# Designing a nanobody against stage VI sporulation protein F

The target is stage VI sporulation protein F from Paenibacillaceae, or possibly one domain of it. The site is a mostly helical surface, with hydrophobic side chains bordered by positive charges. All structures here come from modelling, and effects on binding are predicted from those structures rather than measured.

Target sequence: MRYVEYGISPELVQAVKERLKDPGLREQVKAMLQGVTKEHLQHPAAIRQLIASVSYVIDIAIDEQQTASITQFVLDQKIDPNNMFHLIKLWGMFR

Starting nanobody: QVQLQESGGGLVQPGGSLRLSCAASGRTFSDYNMSWFRQAPGKEREFVAVAAAFLYLTFYADSVQGRFTVSRDDAKNTVYLQMNSLKPEDTAVYYCAISDDAPDESSVDYWGQGTQVTVSS

Here is the predicted structure of the unmutated complex.
Amino acid sequence: MRYVEYGISPELVQAVKERLKDPGLREQVKAMLQGVTKEHLQHPAAIRQLIASVSYVIDIAIDEQQTASITQFVLDQKIDPNNMFHLIKLWGMFR
Amino acid sequence: QVQLQESGGGLVQPGGSLRLSCAASGRTFSDYNMSWFRQAPGKEREFVAVAAAFLYLTFYADSVQGRFTVSRDDAKNTVYLQMNSLKPEDTAVYYCAISDDAPDESSVDYWGQGTQVTVSS
């Protein structure tokens, strides 16, 4: 519901979840996200680069409109990647 | 009916190791956070560790950071706690917990029955 209001496709979300069932892809994505800072996640260009990198690793094409929607969603959440509570609540939004 | 069954508790000397397991049945919990809490006599139950649904990210209470390792195996519907370098202060009943929100005691959806861990000379 909440991510759908940004125009993020439920089909894309489900495809990403399915790919992340693979332990190898999960570890690659986790490694890619190491070192990402709160400041990174407040910079649109950095967010777009992260989206492109994840898209490549999991082999799911993410078009420009979905990229823009995901970028705005991330900006609005003001994510702190060092805050366990924040990350767990964020993931719960995609159930 | 959902059930959580802990195992692996026991008596161990300081500096020793134990591995706890918690097998869940009744449904799949791949979208849930699987966590461990503990309660020492006369104290409130406290968070120990969580294996989050999100990327299997792990988080630990400060008191166990570096000594305990939480992991999960969704194919077996099971969460584990490897406890190394055990101290007398780790003596407690350890509880498996499953939740769809942050691992706060009030937000836990399912609790196990607990397994005793005793660290003593």

Numbering runs sequentially along each chain and follows no antibody scheme. The nanobody's CDR2 loop meets target Leu20, Arg26, Val29, Lys30, Met84, Ile88 and Trp91, while CDR3 covers target Met84, Phe85, Ile88, Lys89 and Arg95. Each round edits the nanobody and compares it with the baseline, the best design so far.

## Round 1: L55K

Leu55 in CDR2 nestles against target Leu20, Arg26 and Val29. What happens to predicted binding with L55K?

It gets much weaker, and the variant has no reliable placement on the target. Lysine probably suits this spot poorly because it brings a positive charge among hydrophobic side chains and next to an arginine.

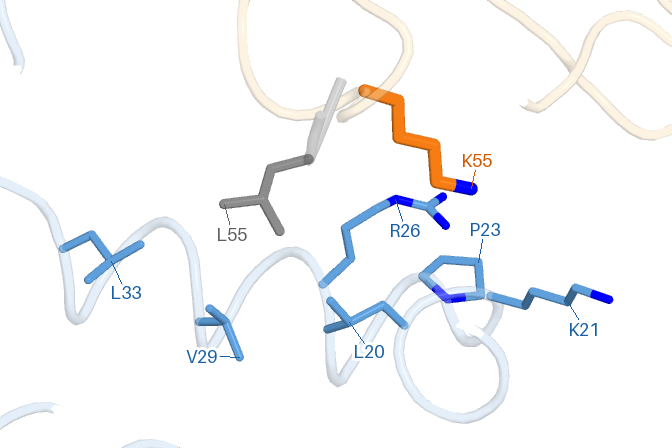
L55K laid onto the baseline's pose near target Leu20, Arg26 and Val29, with the old side chain gray, the new one orange and target residues blue. Only one of the repeated predictions is pictured each time, with dashes for its possible hydrogen bonds; the text follows the consensus of the predictions, so the two can differ.

## Round 2: Y56G

Consider Y56G, at a CDR2 tyrosine that leans on target Arg26. Does it raise, lower or preserve predicted binding?

It lowers it, and the binding mode becomes uncertain. Glycine leaves no side chain to lie along the arginine and may also loosen the loop.

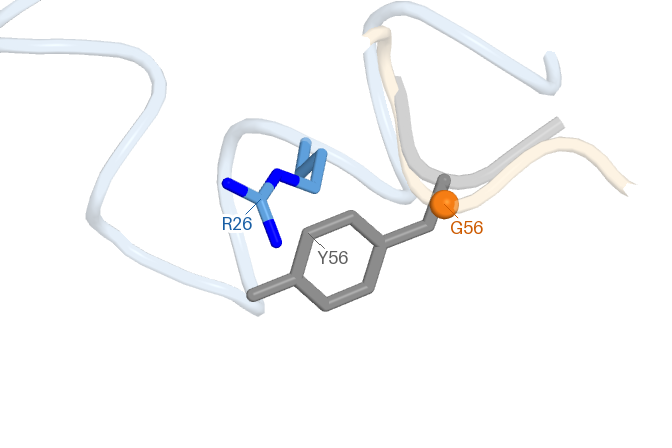
Y56G beside target Arg26.

## Round 3: A102G

Ala102 in CDR3 rests on target Phe85. Does A102G make the nanobody a weaker binder?

No, predicted binding is about the same. Gly102 only grazes target Ile88 and Lys89, so the alanine's methyl group seems to contribute little. The baseline keeps alanine.

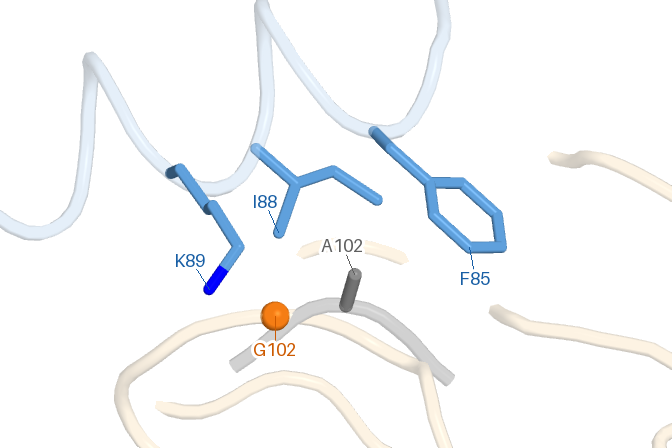
A102G with target Phe85, Ile88 and Lys89.

## Round 4: N33H

Asn33 in CDR1 just brushes target Ile88. Does N33H hurt or help predicted binding?

It hurts, leaving no dependable model of the complex. The asparagine's faint contact does not explain the loss, though a ring may be too bulky here.

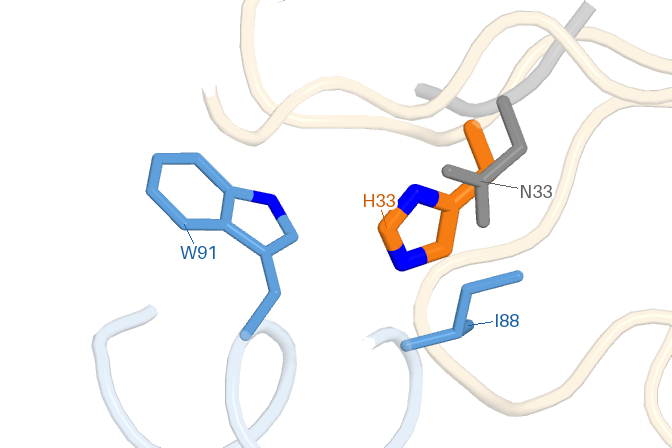
N33H near target Ile88 and Trp91.

## Round 5: L57R and D101G

Leu57 in CDR2 lies against target Lys30, and Asp101 in CDR3 forms a salt bridge with target Lys89. What happens if we go with L57R and D101G?

Predicted binding gets weaker, and the nanobody's position is unclear. One edit puts a positive charge beside a lysine and the other removes a salt bridge. Either could be responsible.

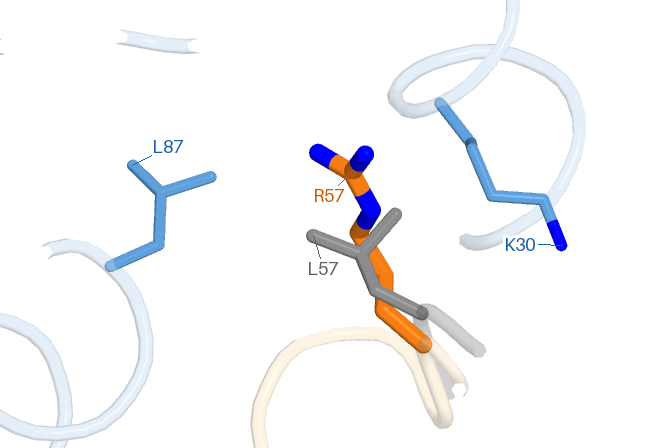
L57R with target Lys30 and Leu87.

## Round 6: V50R and D100Q

Consider V50R with D100Q. Val50 in CDR2 skims target Met84, while Asp100 in CDR3 meets target Arg95 through close contact, a salt bridge and a backbone hydrogen bond. Does the pair raise, lower or preserve predicted binding?

It lowers it sharply, and no convincing arrangement emerges. A long, charged arginine may fit badly beside the methionine, but the effects of the two edits cannot be separated.

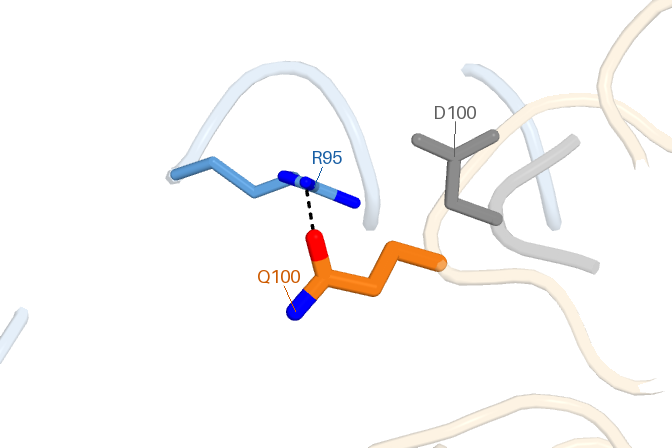
D100Q beside target Arg95.

## Round 7: L55T and Y56F

Binder Leu55 touches target Leu20, Arg26 and Val29, and binder Tyr56 touches the same arginine. Do L55T and Y56F together weaken binding?

Yes, it is predicted to be far weaker, with the placement in doubt. Threonine is shorter and more polar than leucine, so it plausibly covers the hydrophobic patch less well. The tyrosine's lost hydroxyl could also matter.

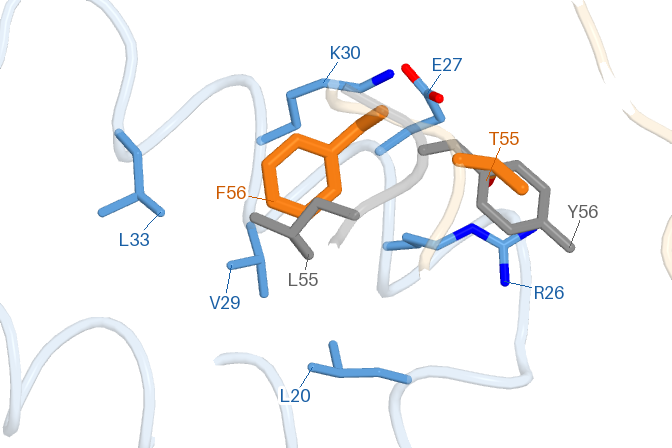
L55T and Y56F laid onto the baseline's pose near target Leu20, Arg26 and Val29.

## Round 8: S30D and D100R

Ser30 in CDR1 has no lasting contact with the target, while binder Asp100 has its salt bridge and backbone hydrogen bond to target Arg95. Do S30D and D100R hurt or help predicted binding?

They help, and this design becomes the baseline. Binder Asp30 makes no lasting contact either. Binder Arg100 keeps the backbone bond and lies against target Arg95 despite their like charges, while binder Asp101 loses its salt bridge to target Lys89. These contacts do not explain the gain, and neither edit can claim it alone.

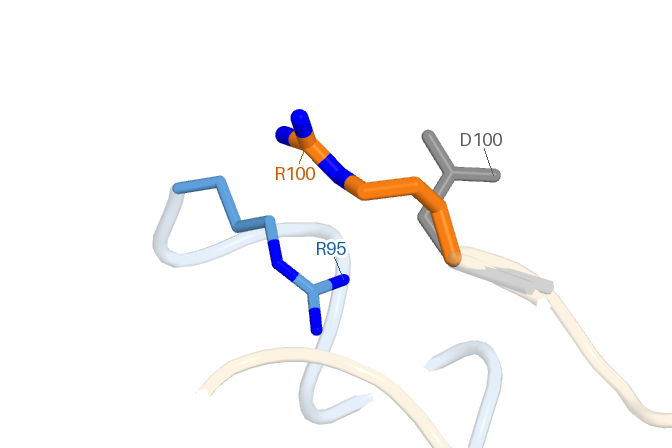
D100R beside target Arg95.

## Round 9: D101I

Binder Asp101 now only grazes target Ile88. What happens to predicted binding with D101I?

It gets weaker, even though Ile101 settles against target Lys89 and Gly92, and binder Leu55 gains a backbone hydrogen bond to target Lys30. A negative charge may be worth more than these contacts near such a positive surface.

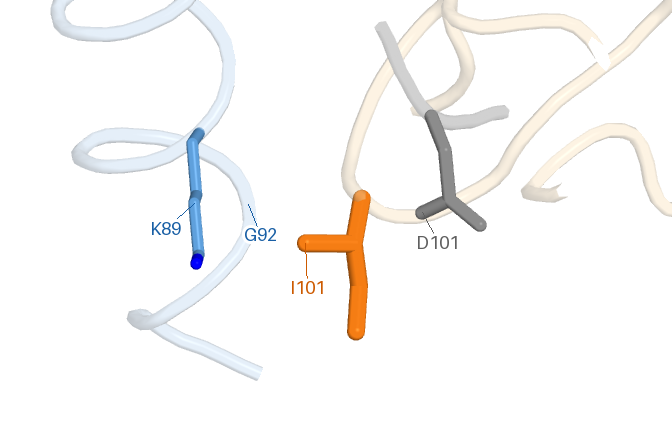
D101I with target Lys89 and Gly92.

## Round 10: Y56S

Consider Y56S, which replaces the binder ring resting on target Arg26. Does it raise, lower or preserve predicted binding?

It lowers it. Ser56 makes only glancing contact with target Arg26 and Lys30. Like glycine, serine is probably too short to cover the arginine.

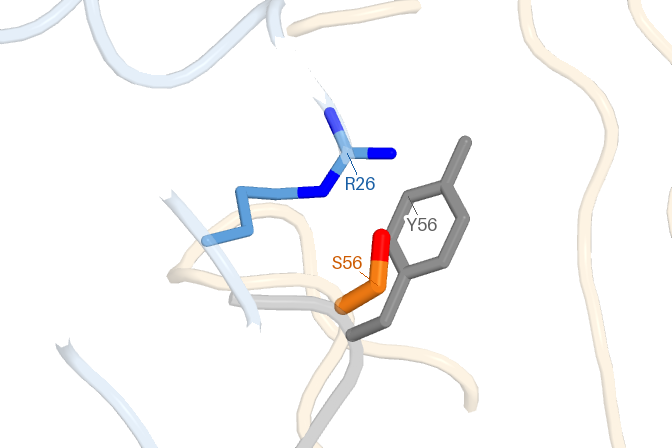
Y56S beside target Arg26.

## Round 11: D31S and L55V

In this baseline, Asp31 in CDR1 holds target Arg95 by a salt bridge and a backbone hydrogen bond. Binder Leu55 still sits on target Leu20, Arg26 and Val29. Do D31S and L55V make a weaker binder?

Yes, a much weaker one by prediction, without a trustworthy pose. Serine cannot form the salt bridge and valine has less reach than leucine, so both may contribute.

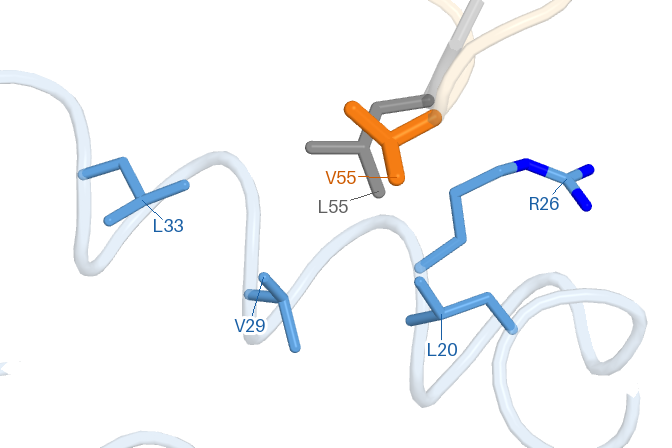
L55V laid onto the baseline's pose near target Leu20, Arg26 and Val29.

## Round 12: Y56R

Binder Tyr56 still lies against target Arg26. Does Y56R hurt or help predicted binding?

It helps, and the edit joins the baseline. Binder Arg56 stays against target Arg26, and framework Asp74 gains a salt bridge to that target residue. Binder Asp31 also gains a hydrogen bond to target Trp91, and binder Val50 closes on target Met84. Arginines can stack through their flat ends, and the nearby aspartate may offset the repulsion.

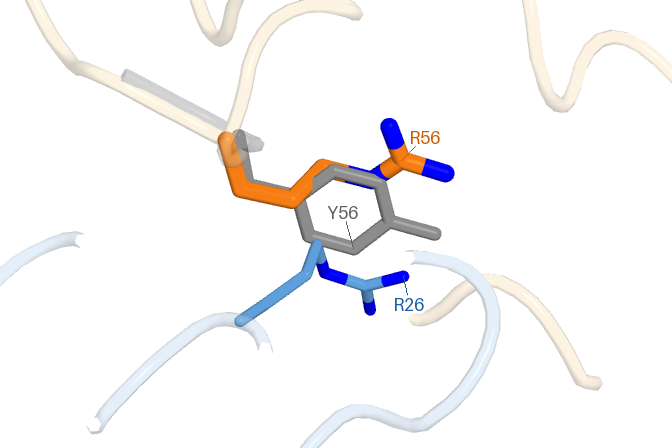
Y56R beside target Arg26.

## Round 13: F54R and D101S

Phe54 in CDR2 presses on target Trp91, and binder Asp101 now forms a salt bridge with target Arg95. What happens if we go with F54R and D101S?

Predicted binding gets far weaker, and the nanobody cannot be placed with confidence. The pair gives up both an aromatic contact and a salt bridge, and either loss could account for the drop.

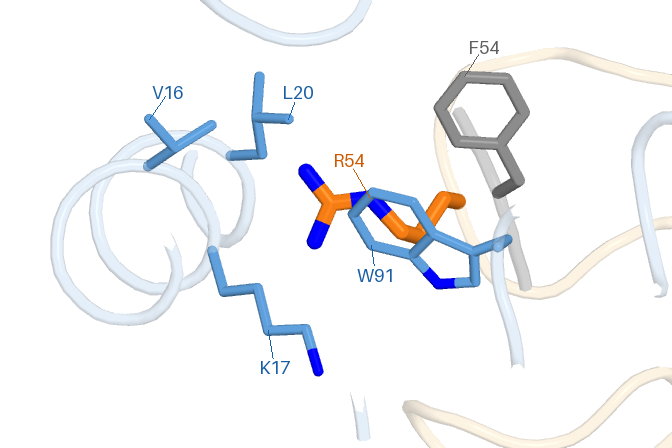
F54R laid onto the baseline's pose near target Lys17, Leu20 and Trp91.

## Round 14: N33Y and F59Y

Consider N33Y with F59Y. Binder Asn33 now rests on target Ile88, and Phe59 in CDR2 covers target Met84 and Leu87. Does the pair raise, lower or preserve predicted binding?

It lowers it greatly, leaving the binding mode unresolved. A ring at 33 may crowd the interface, as suspected for histidine. The added hydroxyl at 59 may also be unwelcome among hydrophobic neighbors.

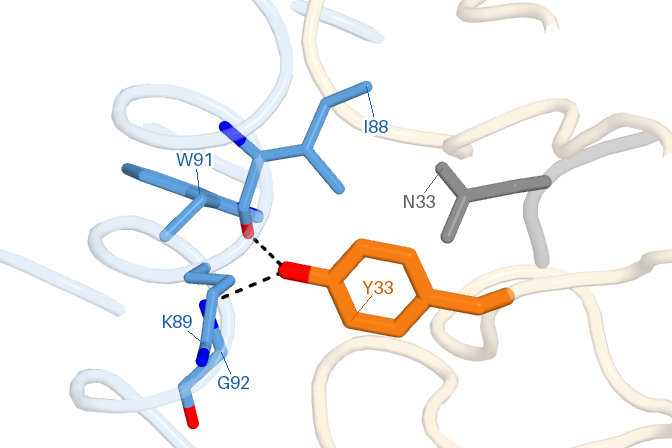
N33Y near target Ile88, Lys89, Trp91 and Gly92.

## Round 15: L55M

Binder Leu55 remains against target Leu20, Arg26 and Val29. Does L55M make the nanobody a weaker binder?

Yes, predicted binding is weaker. Met55 keeps those contacts and reaches target Lys30, adding a backbone hydrogen bond there, and binder Pro103 picks up target Phe85. However, binder Asp74 loses its salt bridge to target Arg26. Leucine's branched shape may seat the loop better than flexible methionine does.

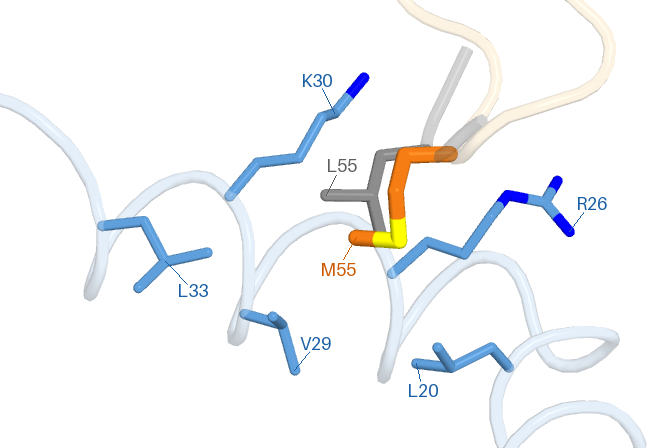
L55M with target Leu20, Arg26, Val29 and Lys30.

## Round 16: R56E and R100D

Binder Arg56 lies against target Arg26. Binder Arg100 lies against target Arg95 and makes a backbone hydrogen bond to it. Do R56E and R100D hurt or help predicted binding?

They hurt badly. Binder Glu56 forms a salt bridge with target Arg26, but binder Asp100 touches target Arg95 without the hydrogen bond. Elsewhere, binder Asp31 trades target Trp91 for a salt bridge to target Lys17, and binder Tyr32 and Leu55 gain contacts with target Arg95 and Lys30, respectively. Binder Asn33 and Val50 lose their hold on target Ile88 and Met84. The nanobody seems to shift, gaining charge pairs at the expense of its central fit.

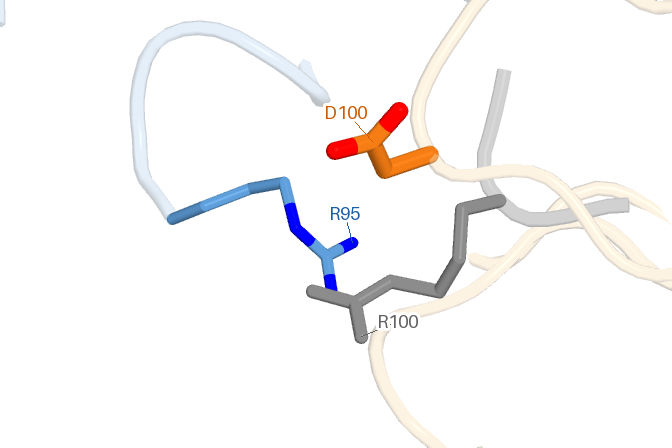
R100D beside target Arg95.

## Round 17: V50S and A52L

In CDR2, Val50 contacts target Met84 and Ala52 contacts target Ile88. What happens to predicted binding with V50S and A52L?

It improves greatly, and both edits enter the baseline. Binder Ser50 only skims target Met84, while binder Leu52 spans Met84 and Ile88. Binder Phe54 gains contact with target Leu87, and binder Phe59 with target Asn82. Leucine probably fills a hydrophobic gap, with serine perhaps making room, though the gain belongs to the pair.

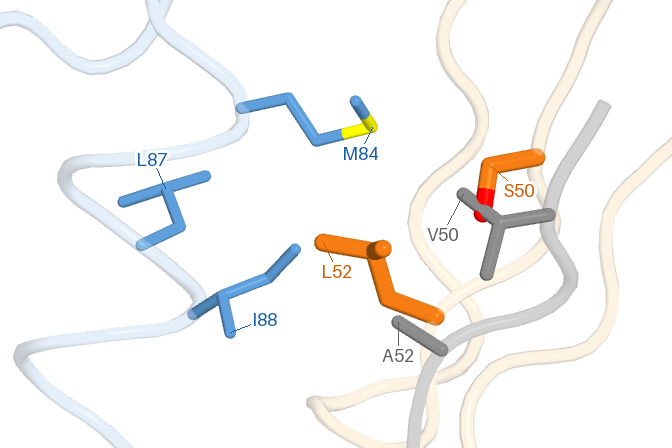
A52L and V50S with target Met84, Leu87 and Ile88.

## Round 18: L52A and D101G

Consider L52A with D101G. Binder Leu52 spans target Met84 and Ile88, and binder Asp101 has a salt bridge to target Arg95. Does the pair raise, lower or preserve predicted binding?

It lowers it steeply. Binder Ala52 reaches only target Ile88, which binder Gly101 merely brushes. Binder Phe59 loses target Asn82, and binder Arg100 loses its backbone bond to target Arg95. This fits a role for the leucine's bulk, but the missing aspartate may share the blame.

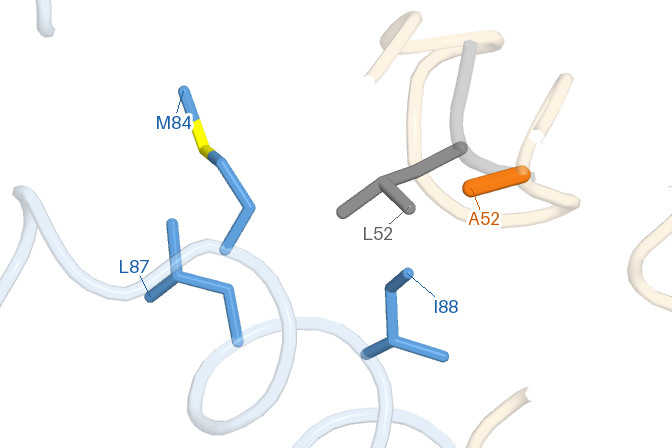
L52A with target Met84, Leu87 and Ile88.

## The best design

The design from round 17 is the best overall, carrying S30D, V50S, A52L, Y56R and D100R. It is predicted to bind far better than the starting nanobody, and its interface is modelled with confidence.

Final nanobody: QVQLQESGGGLVQPGGSLRLSCAASGRTFDDYNMSWFRQAPGKEREFVASALAFLRLTFYADSVQGRFTVSRDDAKNTVYLQMNSLKPEDTAVYYCAISRDAPDESSVDYWGQGTQVTVSS

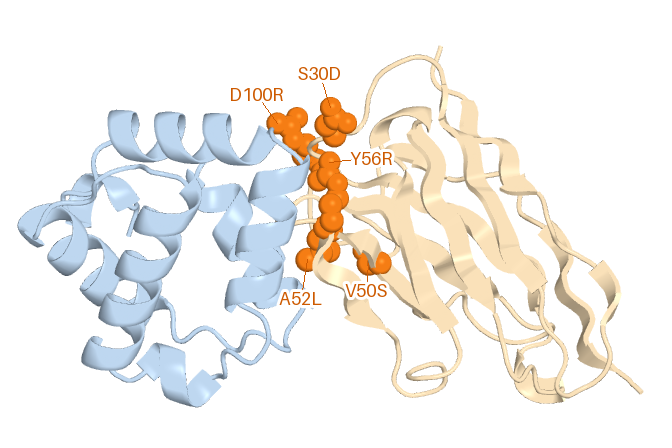
The whole final complex, with the target pale blue, the binder pale orange and side chains that differ from the start as orange spheres.

## What this target wants from a binder

The predictions favor close hydrophobic cover of target Met84, Leu87, Ile88 and Trp91. Binder Phe47, Leu52, Phe54, Phe59 and Pro103 supply it, with leucine at 52 accompanied by a small serine at 50. Against target Leu20 and Val29, leucine at binder position 55 fares best, and binder Leu57 covers target Lys30.

At the positive edges, the predictions favor arginines at binder positions 56 and 100, lying along target Arg26 and Arg95, although Arg100 only ever arrives together with Asp30. Binder Asp74 and Asp101 provide the salt bridges to those target arginines, and binder Asp31 hydrogen-bonds to target Trp91.

The predictions argue against rings at binder position 33, very short side chains at 56, and replacing Leu55 or Asp101. Added positive charge at 50, 54 or 57 also looks risky, though each is tried only alongside another edit. Above all, they caution against matching opposite charges or adding contacts without checking how the rest of the interface fits.